An exposed glutamate, set on a helix near an arginine and a patch of hydrophobic side chains, marks this site on a RidA family protein from Phycisphaerales. All structures and outcomes here are computed, so every change in binding is a prediction rather than a measurement.

The target sequence is: MPHQRQRVLTGTTWEERNGYARAVRVGPFVYVSGTIAADEAGNIHAPESTFLQTMYALDKIEGALEKLGATKRDVVRTRIFVKHIRNQDDAGRAHLEFFGDLMPCCTMLEVSALASPMALVEIEVDAVIAAELPGG

The starting binder, a 78-residue miniprotein, is: DEVRELLDEYEEAKQEAKEAMASARAQRTLASLQEARREYDRVAREGGESPRGRRSMRFLLRLMRMLIRRLRRLLRRQ

Modelled complex:
Amino acid sequence: MPHQRQRVLTGTTWEERNGYARAVRVGPFVYVSGTIAADEAGNIHAPESTFLQTMYALDKIEGALEKLGATKRDVVRTRIFVKHIRNQDDAGRAHLEFFGDLMPCCTMLEVSALASPMALVEIEVDAVIAAELPGG
Amino acid sequence: DEVRELLDEYEEAKQEAKEAMASARAQRTLASLQEARREYDRVAREGGESPRGRRSMRFLLRLMRMLIRRLRRLLRRQ
């Protein structure tokens, strides 16, 4: 049987030009692409705040998860890419505020550049909708 | 009116946290809430009428609502 694959597209020209989706679901598995704090016009929210940009990116990720029938409760892994390691505590604070007691796995790394010059952070997530696994 | 109600809730939650001599976790959440409020005020002052400003303010209001709920939950646990 053909594999069912659901996609979320947010209408950015980059998704079309570079051939990627905001998020993809196959069965119980959901993957959200690297997400920065850009609005629909490409403007970066709060250019000087890693905390606020992380919260913005996580809010966008949550929207993508919800379009695929998942929630933040289903997130099992986050990967956080910060422009400057000195800002890791601000990204971590946002991660704590957003996930609370859910405690997904987390990797945090400094990178030399992100695709947008004003972006201070990029985040990708993996999720598993446990209710749709065999045995629940 | 929804904005006014939220900003009233912001002031109430801030005062509750200060009076409760809040835990370190609640103090960090209060600081996060105050950071979101400062950015909201800045955007409103510097360009709140533009589409970009309105999108930012809408996000910041949603963020503040989430942080208020978290702060109050933390205060109830101490």

That glutamate is target Glu97, and the binder's second and third helices both reach it. Each round mutates the reference, meaning the best design so far, and is judged against it.

Round 1 combines Arg25→Val and Phe59→Tyr. Binder Arg25 touches target Leu96 and pairs with Glu97, while binder Phe59 rests against target His45, Met55, Tyr56 and Asp59. The predicted effect is strongly negative, and the variant is dropped. No reliable binding mode emerges. The added hydroxyl may fit poorly, though neither mutation is tested alone.

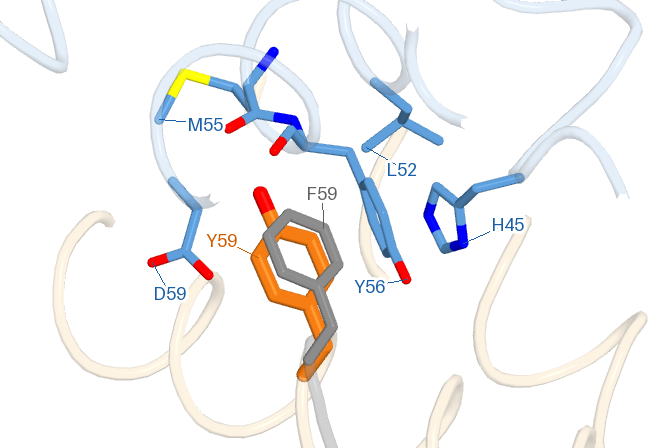
Phe59→Tyr near target His45, Met55 and Tyr56, with the old side chain gray, the new one orange and target residues blue. Throughout, dashed lines are the polar contacts of just the one model drawn; the text goes by what most predictions agree on, which may be fewer bonds.

Round 2 pairs Arg25→Glu, at the same contact with target Leu96 and Glu97, with Gly48→Pro in a binder loop that makes no lasting contact. The modelled interface improves, giving a new reference. Glu25 only grazes target Leu96, so the old salt bridge appears dispensable. Proline may stiffen the loop, but the contacts do not explain the gain.

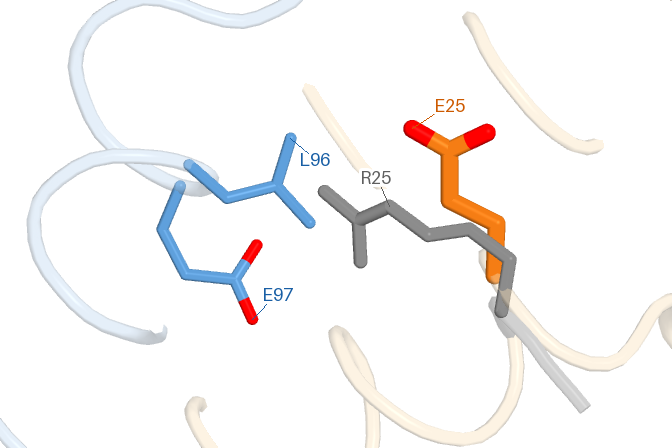
Arg25→Glu beside target Leu96 and Glu97.

Round 3 brings Arg28→Gln and Arg54→Lys. Binder Arg28 brushes target Leu96 and Glu97, and Arg54 has no stable partner. The predicted effect is positive, and both are kept. Gln28 settles against target Arg93, plausibly because a neutral amide avoids repulsion, while Lys54 stays out of the interface.

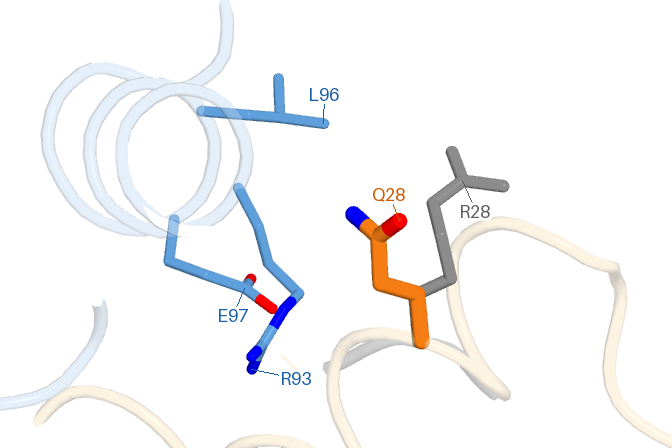
Arg28→Gln with target Arg93, Leu96 and Glu97.

Round 4 tries Phe59→Ser and Leu63→Arg, at two binder residues that both touch target Met55. The modelled interface deteriorates sharply, and the reference stands. The variant cannot be placed reliably, probably because it removes a ring and puts charge against a hydrophobic surface.

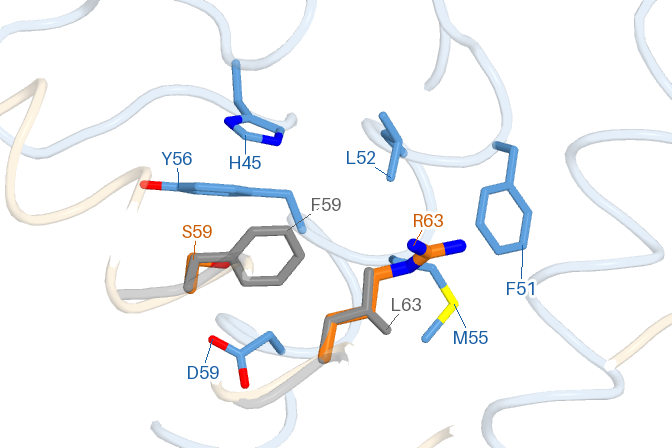
Phe59→Ser and Leu63→Arg, overlaid on the reference pose near target Met55 and Tyr56.

Round 5 makes Gln28→Leu, Arg55→Glu and Arg77→Gln. The old residues respectively touch target Arg93 and form salt bridges with target Asp39 and Asp101. With a negative predicted effect, the set is discarded. Glu55 gains a hydrogen bond to target Tyr56, but both bridges disappear and Leu28 only skims target Arg93. These losses may add up.

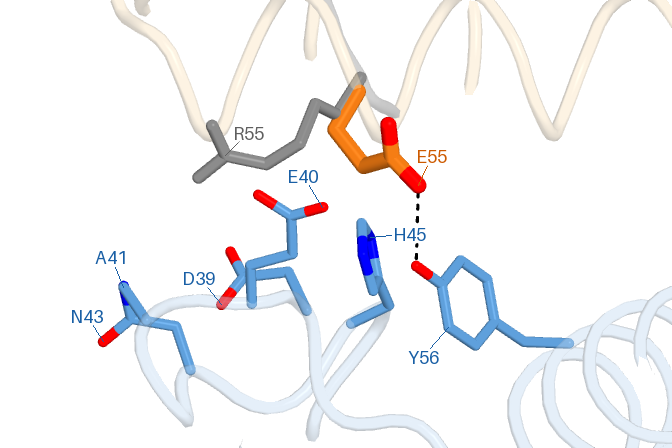
Arg55→Glu near target Asp39 and Tyr56.

Round 6 combines Arg52→Ser and Arg55→Asp. Binder Arg52 touches target Asn43 and bonds to the Ile44 backbone, while Arg55 pairs with target Asp39. The modelled interface improves, and this becomes the reference. Ser52 hydrogen-bonds to target Asp39 and Asn43, and Asp55 to target Tyr56. These short-range bonds seem to outweigh the like charges of binder Asp55 and target Asp39.

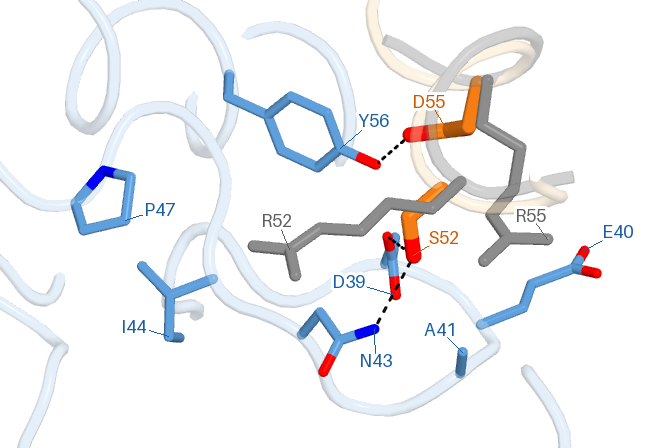
Arg52→Ser and Arg55→Asp among target Asp39, Asn43 and Tyr56.

Round 7 introduces Ser32→Ala, Phe59→Leu and Leu60→Ala. Binder Ser32 touches target Phe51 and hydrogen-bonds to Arg93 and Glu97, while Phe59 and Leu60 share target His45. The predicted effect is strongly negative, so none is retained. No dependable complex results, perhaps because both helices lose anchoring contacts at once.

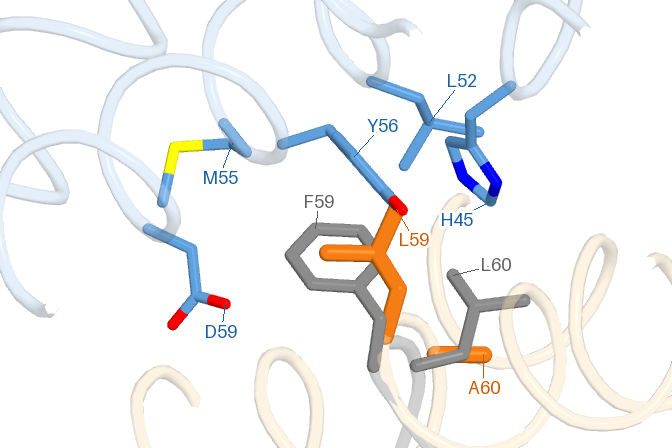
Phe59→Leu and Leu60→Ala, overlaid on the reference pose near target His45 and Met55.

Round 8 tests Ser32→Thr, at the link between target Arg93 and Glu97, with Glu39→Gln, which faces target Leu52. The modelled interface deteriorates badly, and the pair is rejected. Both new residues keep the old contacts, yet binder Glu35 loses target Ser49, Phe51 and Leu52. Threonine's extra methyl may nudge the helix, although Gln39 could also contribute.

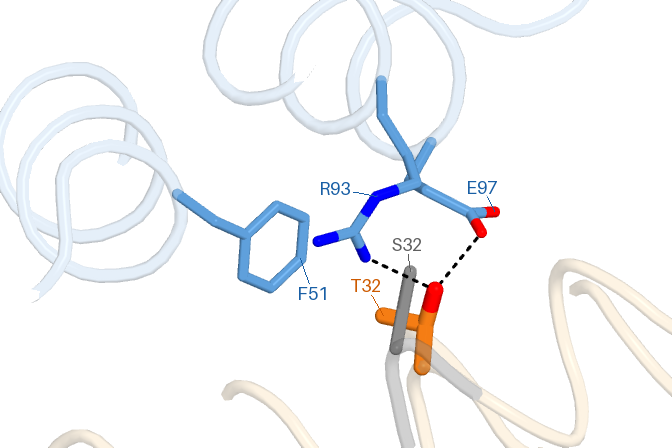
Ser32→Thr with target Phe51, Arg93 and Glu97.

Round 9 makes Glu35→Tyr and Arg77→Tyr. Binder Glu35 hydrogen-bonds to target Ser49, touches Phe51 and Leu52 and pairs with Arg93, while binder Arg77 pairs with target Asp101. The predicted effect is essentially neutral, leaving the reference in place. Tyr35 keeps all but the salt bridge, and Tyr77 disengages. Binder Arg73 takes over target Asp101 and binder Met66 gains packing, possibly offsetting these losses and a looser hold on target Glu97.

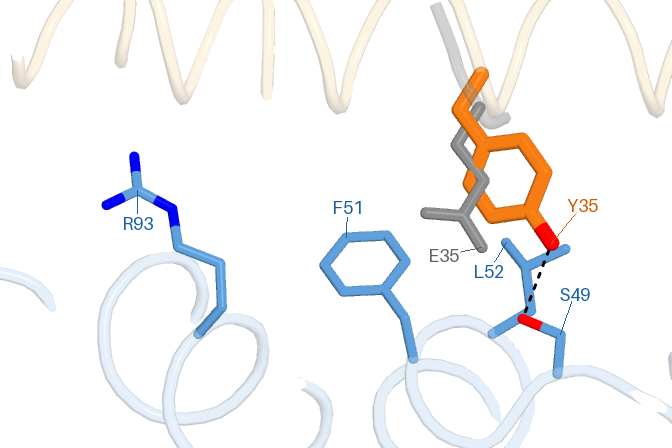
Glu35→Tyr beside target Ser49, Phe51, Leu52 and Arg93.

Round 10 combines Thr29→Ser, Glu35→Met and Phe59→Ile. Binder Thr29 touches and hydrogen-bonds to target Glu97, Glu35 spans target Ser49 to Arg93, and Phe59 covers the patch around target Met55. The modelled interface deteriorates severely, and the variant is set aside. Ser29 keeps just the hydrogen bond, Met35 retains only target Phe51, and Ile59 loses target His45 and Met55. Thinner contact along both helices is the likely cause.

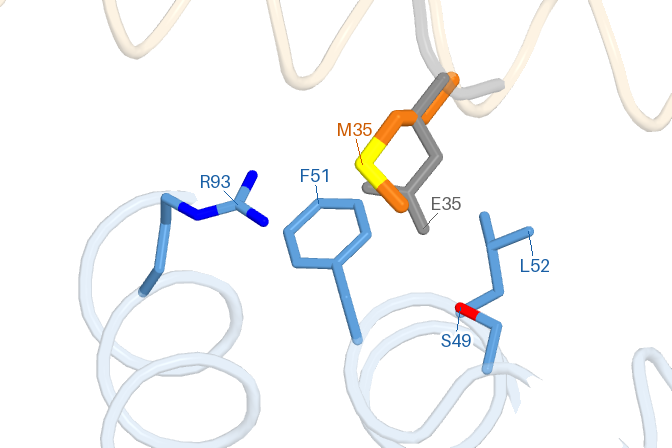
Glu35→Met near target Ser49, Phe51 and Arg93.

Round 11 pairs Glu35→Trp with Arg70→Tyr, replacing salt-bridge partners of target Arg93 and Glu97 respectively. The predicted effect is strongly negative, and neither is adopted. No trustworthy pose is found. Since tyrosine is tolerated at binder position 35, tryptophan's greater bulk or the loss of Arg70 may be responsible.

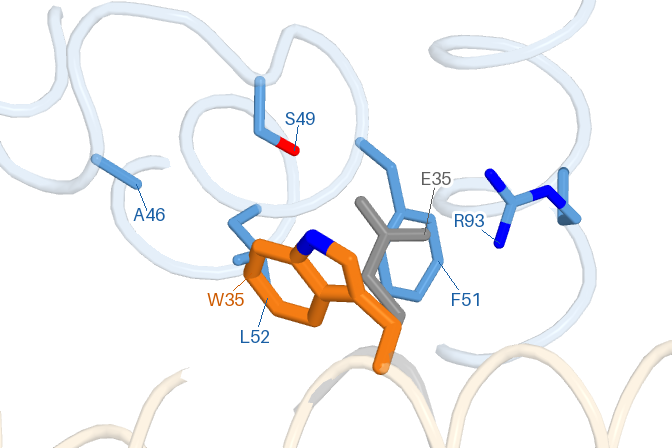
Glu35→Trp, overlaid on the reference pose near target Phe51, Leu52 and Arg93.

Round 12 tries Gln28→Lys and Glu35→Asp, at two binder residues contacting target Arg93. The modelled interface deteriorates, so the reference holds. Lys28 makes only glancing contact. Asp35 keeps the salt bridge and target Phe51 but misses Ser49 and Leu52, suggesting it is too short. Binder Arg77 also loses target Asp101.

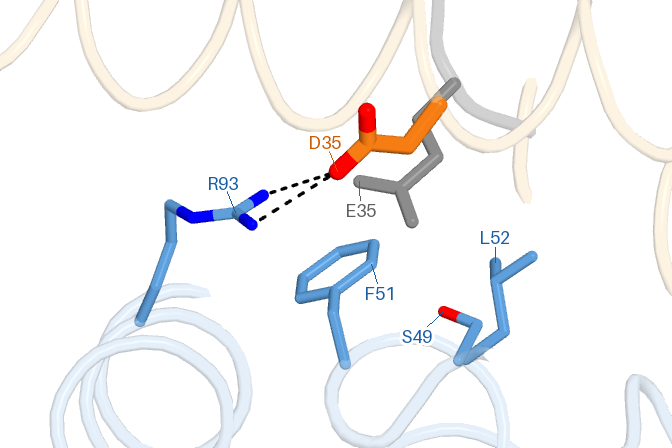
Glu35→Asp with target Ser49, Phe51, Leu52 and Arg93.

Round 13 joins Glu35→Asp to Leu63→Ile and Leu67→Val, where the binder leucines touch target Met55 and Glu97 respectively. A large negative effect is predicted, and the set is dropped. Asp35 retains only its salt bridge, Ile63 still meets target Met55, and Val67 scarcely reaches target Glu97. Lost reach probably matters, and β-branched residues also suit helices less well.

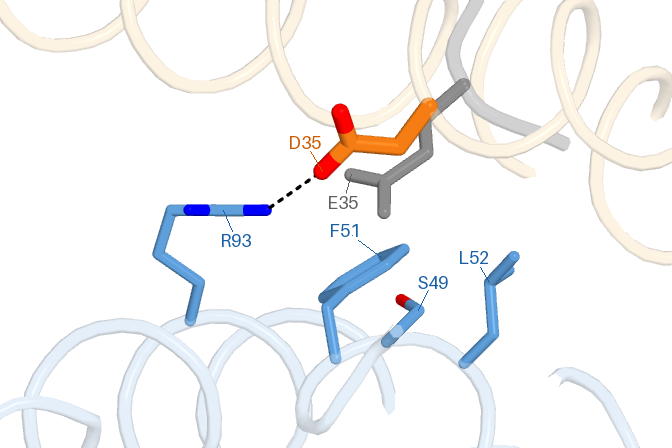
Glu35→Asp facing target Ser49, Phe51 and Arg93.

Round 14 makes Leu60→Tyr and Arg77→Ile, whose old side chains meet target His45 and Asp101 respectively. The predicted effect is negative, and the reference is unchanged. Tyr60 adds a hydrogen bond to target His45, but Ile77 has no partner and binder Ser32 and Glu35 shed contacts. The larger ring may shift the binder's seating.

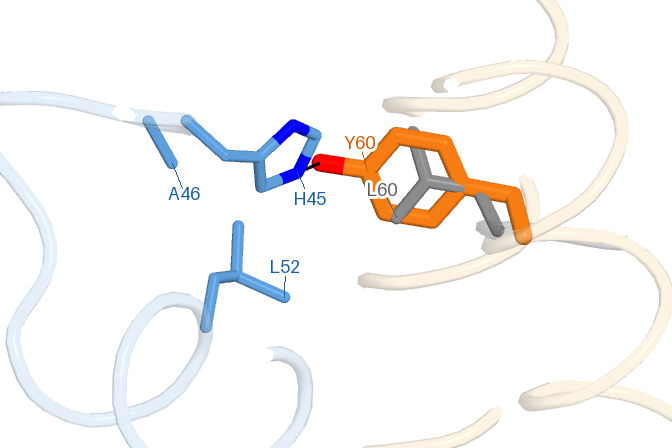
Leu60→Tyr near target His45, Ala46 and Leu52.

Round 15 brings Met21→Gly, Arg42→Lys and Leu63→Ala. Of these binder residues only Leu63 makes steady contact, with target Met55. The modelled interface improves, and all three are carried forward. Ala63 hardly touches target Met55, but binder Met66 and Leu67 now do, and Met66 also reaches target Phe98. A smaller side chain may let the helix settle closer, though its contribution is not isolated.

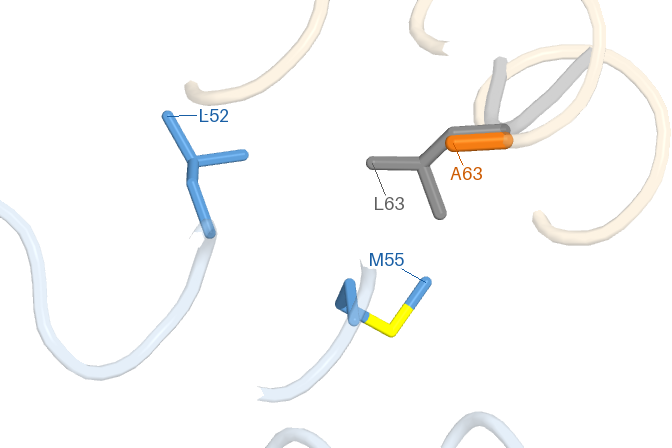
Leu63→Ala beside target Leu52 and Met55.

Round 16 tests Glu39→Arg and Leu67→Gln. Binder Glu39 touches target Leu52, and Leu67 lies against target Met55 and Glu97. The predicted effect is strongly negative, and both are discarded. Arg39 gains target Ala46 and a salt bridge to Glu48, while Gln67 hydrogen-bonds to target Glu97. However, Gln67 leaves target Met55, and binder Thr29 and Ser32 lose contacts with target Glu97, which likely outweighs the additions.

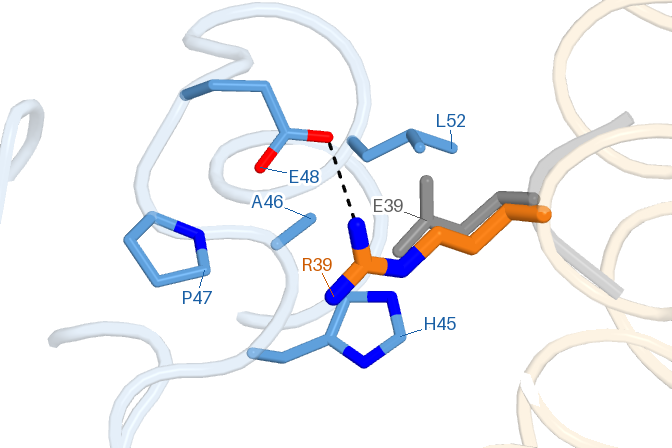
Glu39→Arg near target Ala46, Glu48 and Leu52.

The best design overall comes from round 15 and includes the mutations of rounds 2, 3 and 6. Its interface is confidently modelled and greatly improved over the start in the predictions.

Its sequence is: DEVRELLDEYEEAKQEAKEAGASAEAQQTLASLQEARREYDKVAREGPESPSGKDSMRFLLRAMRMLIRRLRRLLRRQ

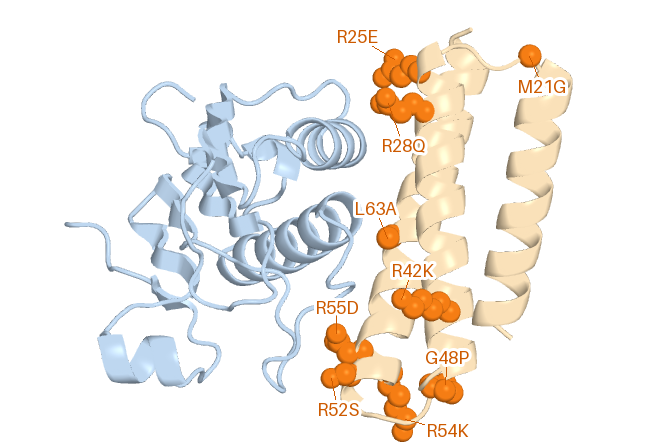
The final complex, with the target pale blue, the binder pale orange and side chains that differ from the start as orange spheres.

The predictions favor a binder that surrounds target Glu97 with Thr29, Ser32 and Arg70, and meets target Arg93 with neutral Gln28 and a Glu35 long enough to reach target Ser49 as well. Around target Met55, they favor Phe59 and hydrophobic Met66 and Leu67, with room for a small residue at binder position 63. Short polar Ser52 and Asp55 suit target Asp39, Asn43 and Tyr56, while binder Leu60 covers target His45 and binder Arg77 pairs with target Asp101.

Because mutations always come in groups, the cautions are inferences. Every variant replacing binder Phe59, Ser32 or Leu67 fares much worse in the models. Avoid those changes, along with charge against target Met55, aspartate at binder position 35, and new peripheral bonds that come at the expense of the contacts around target Glu97.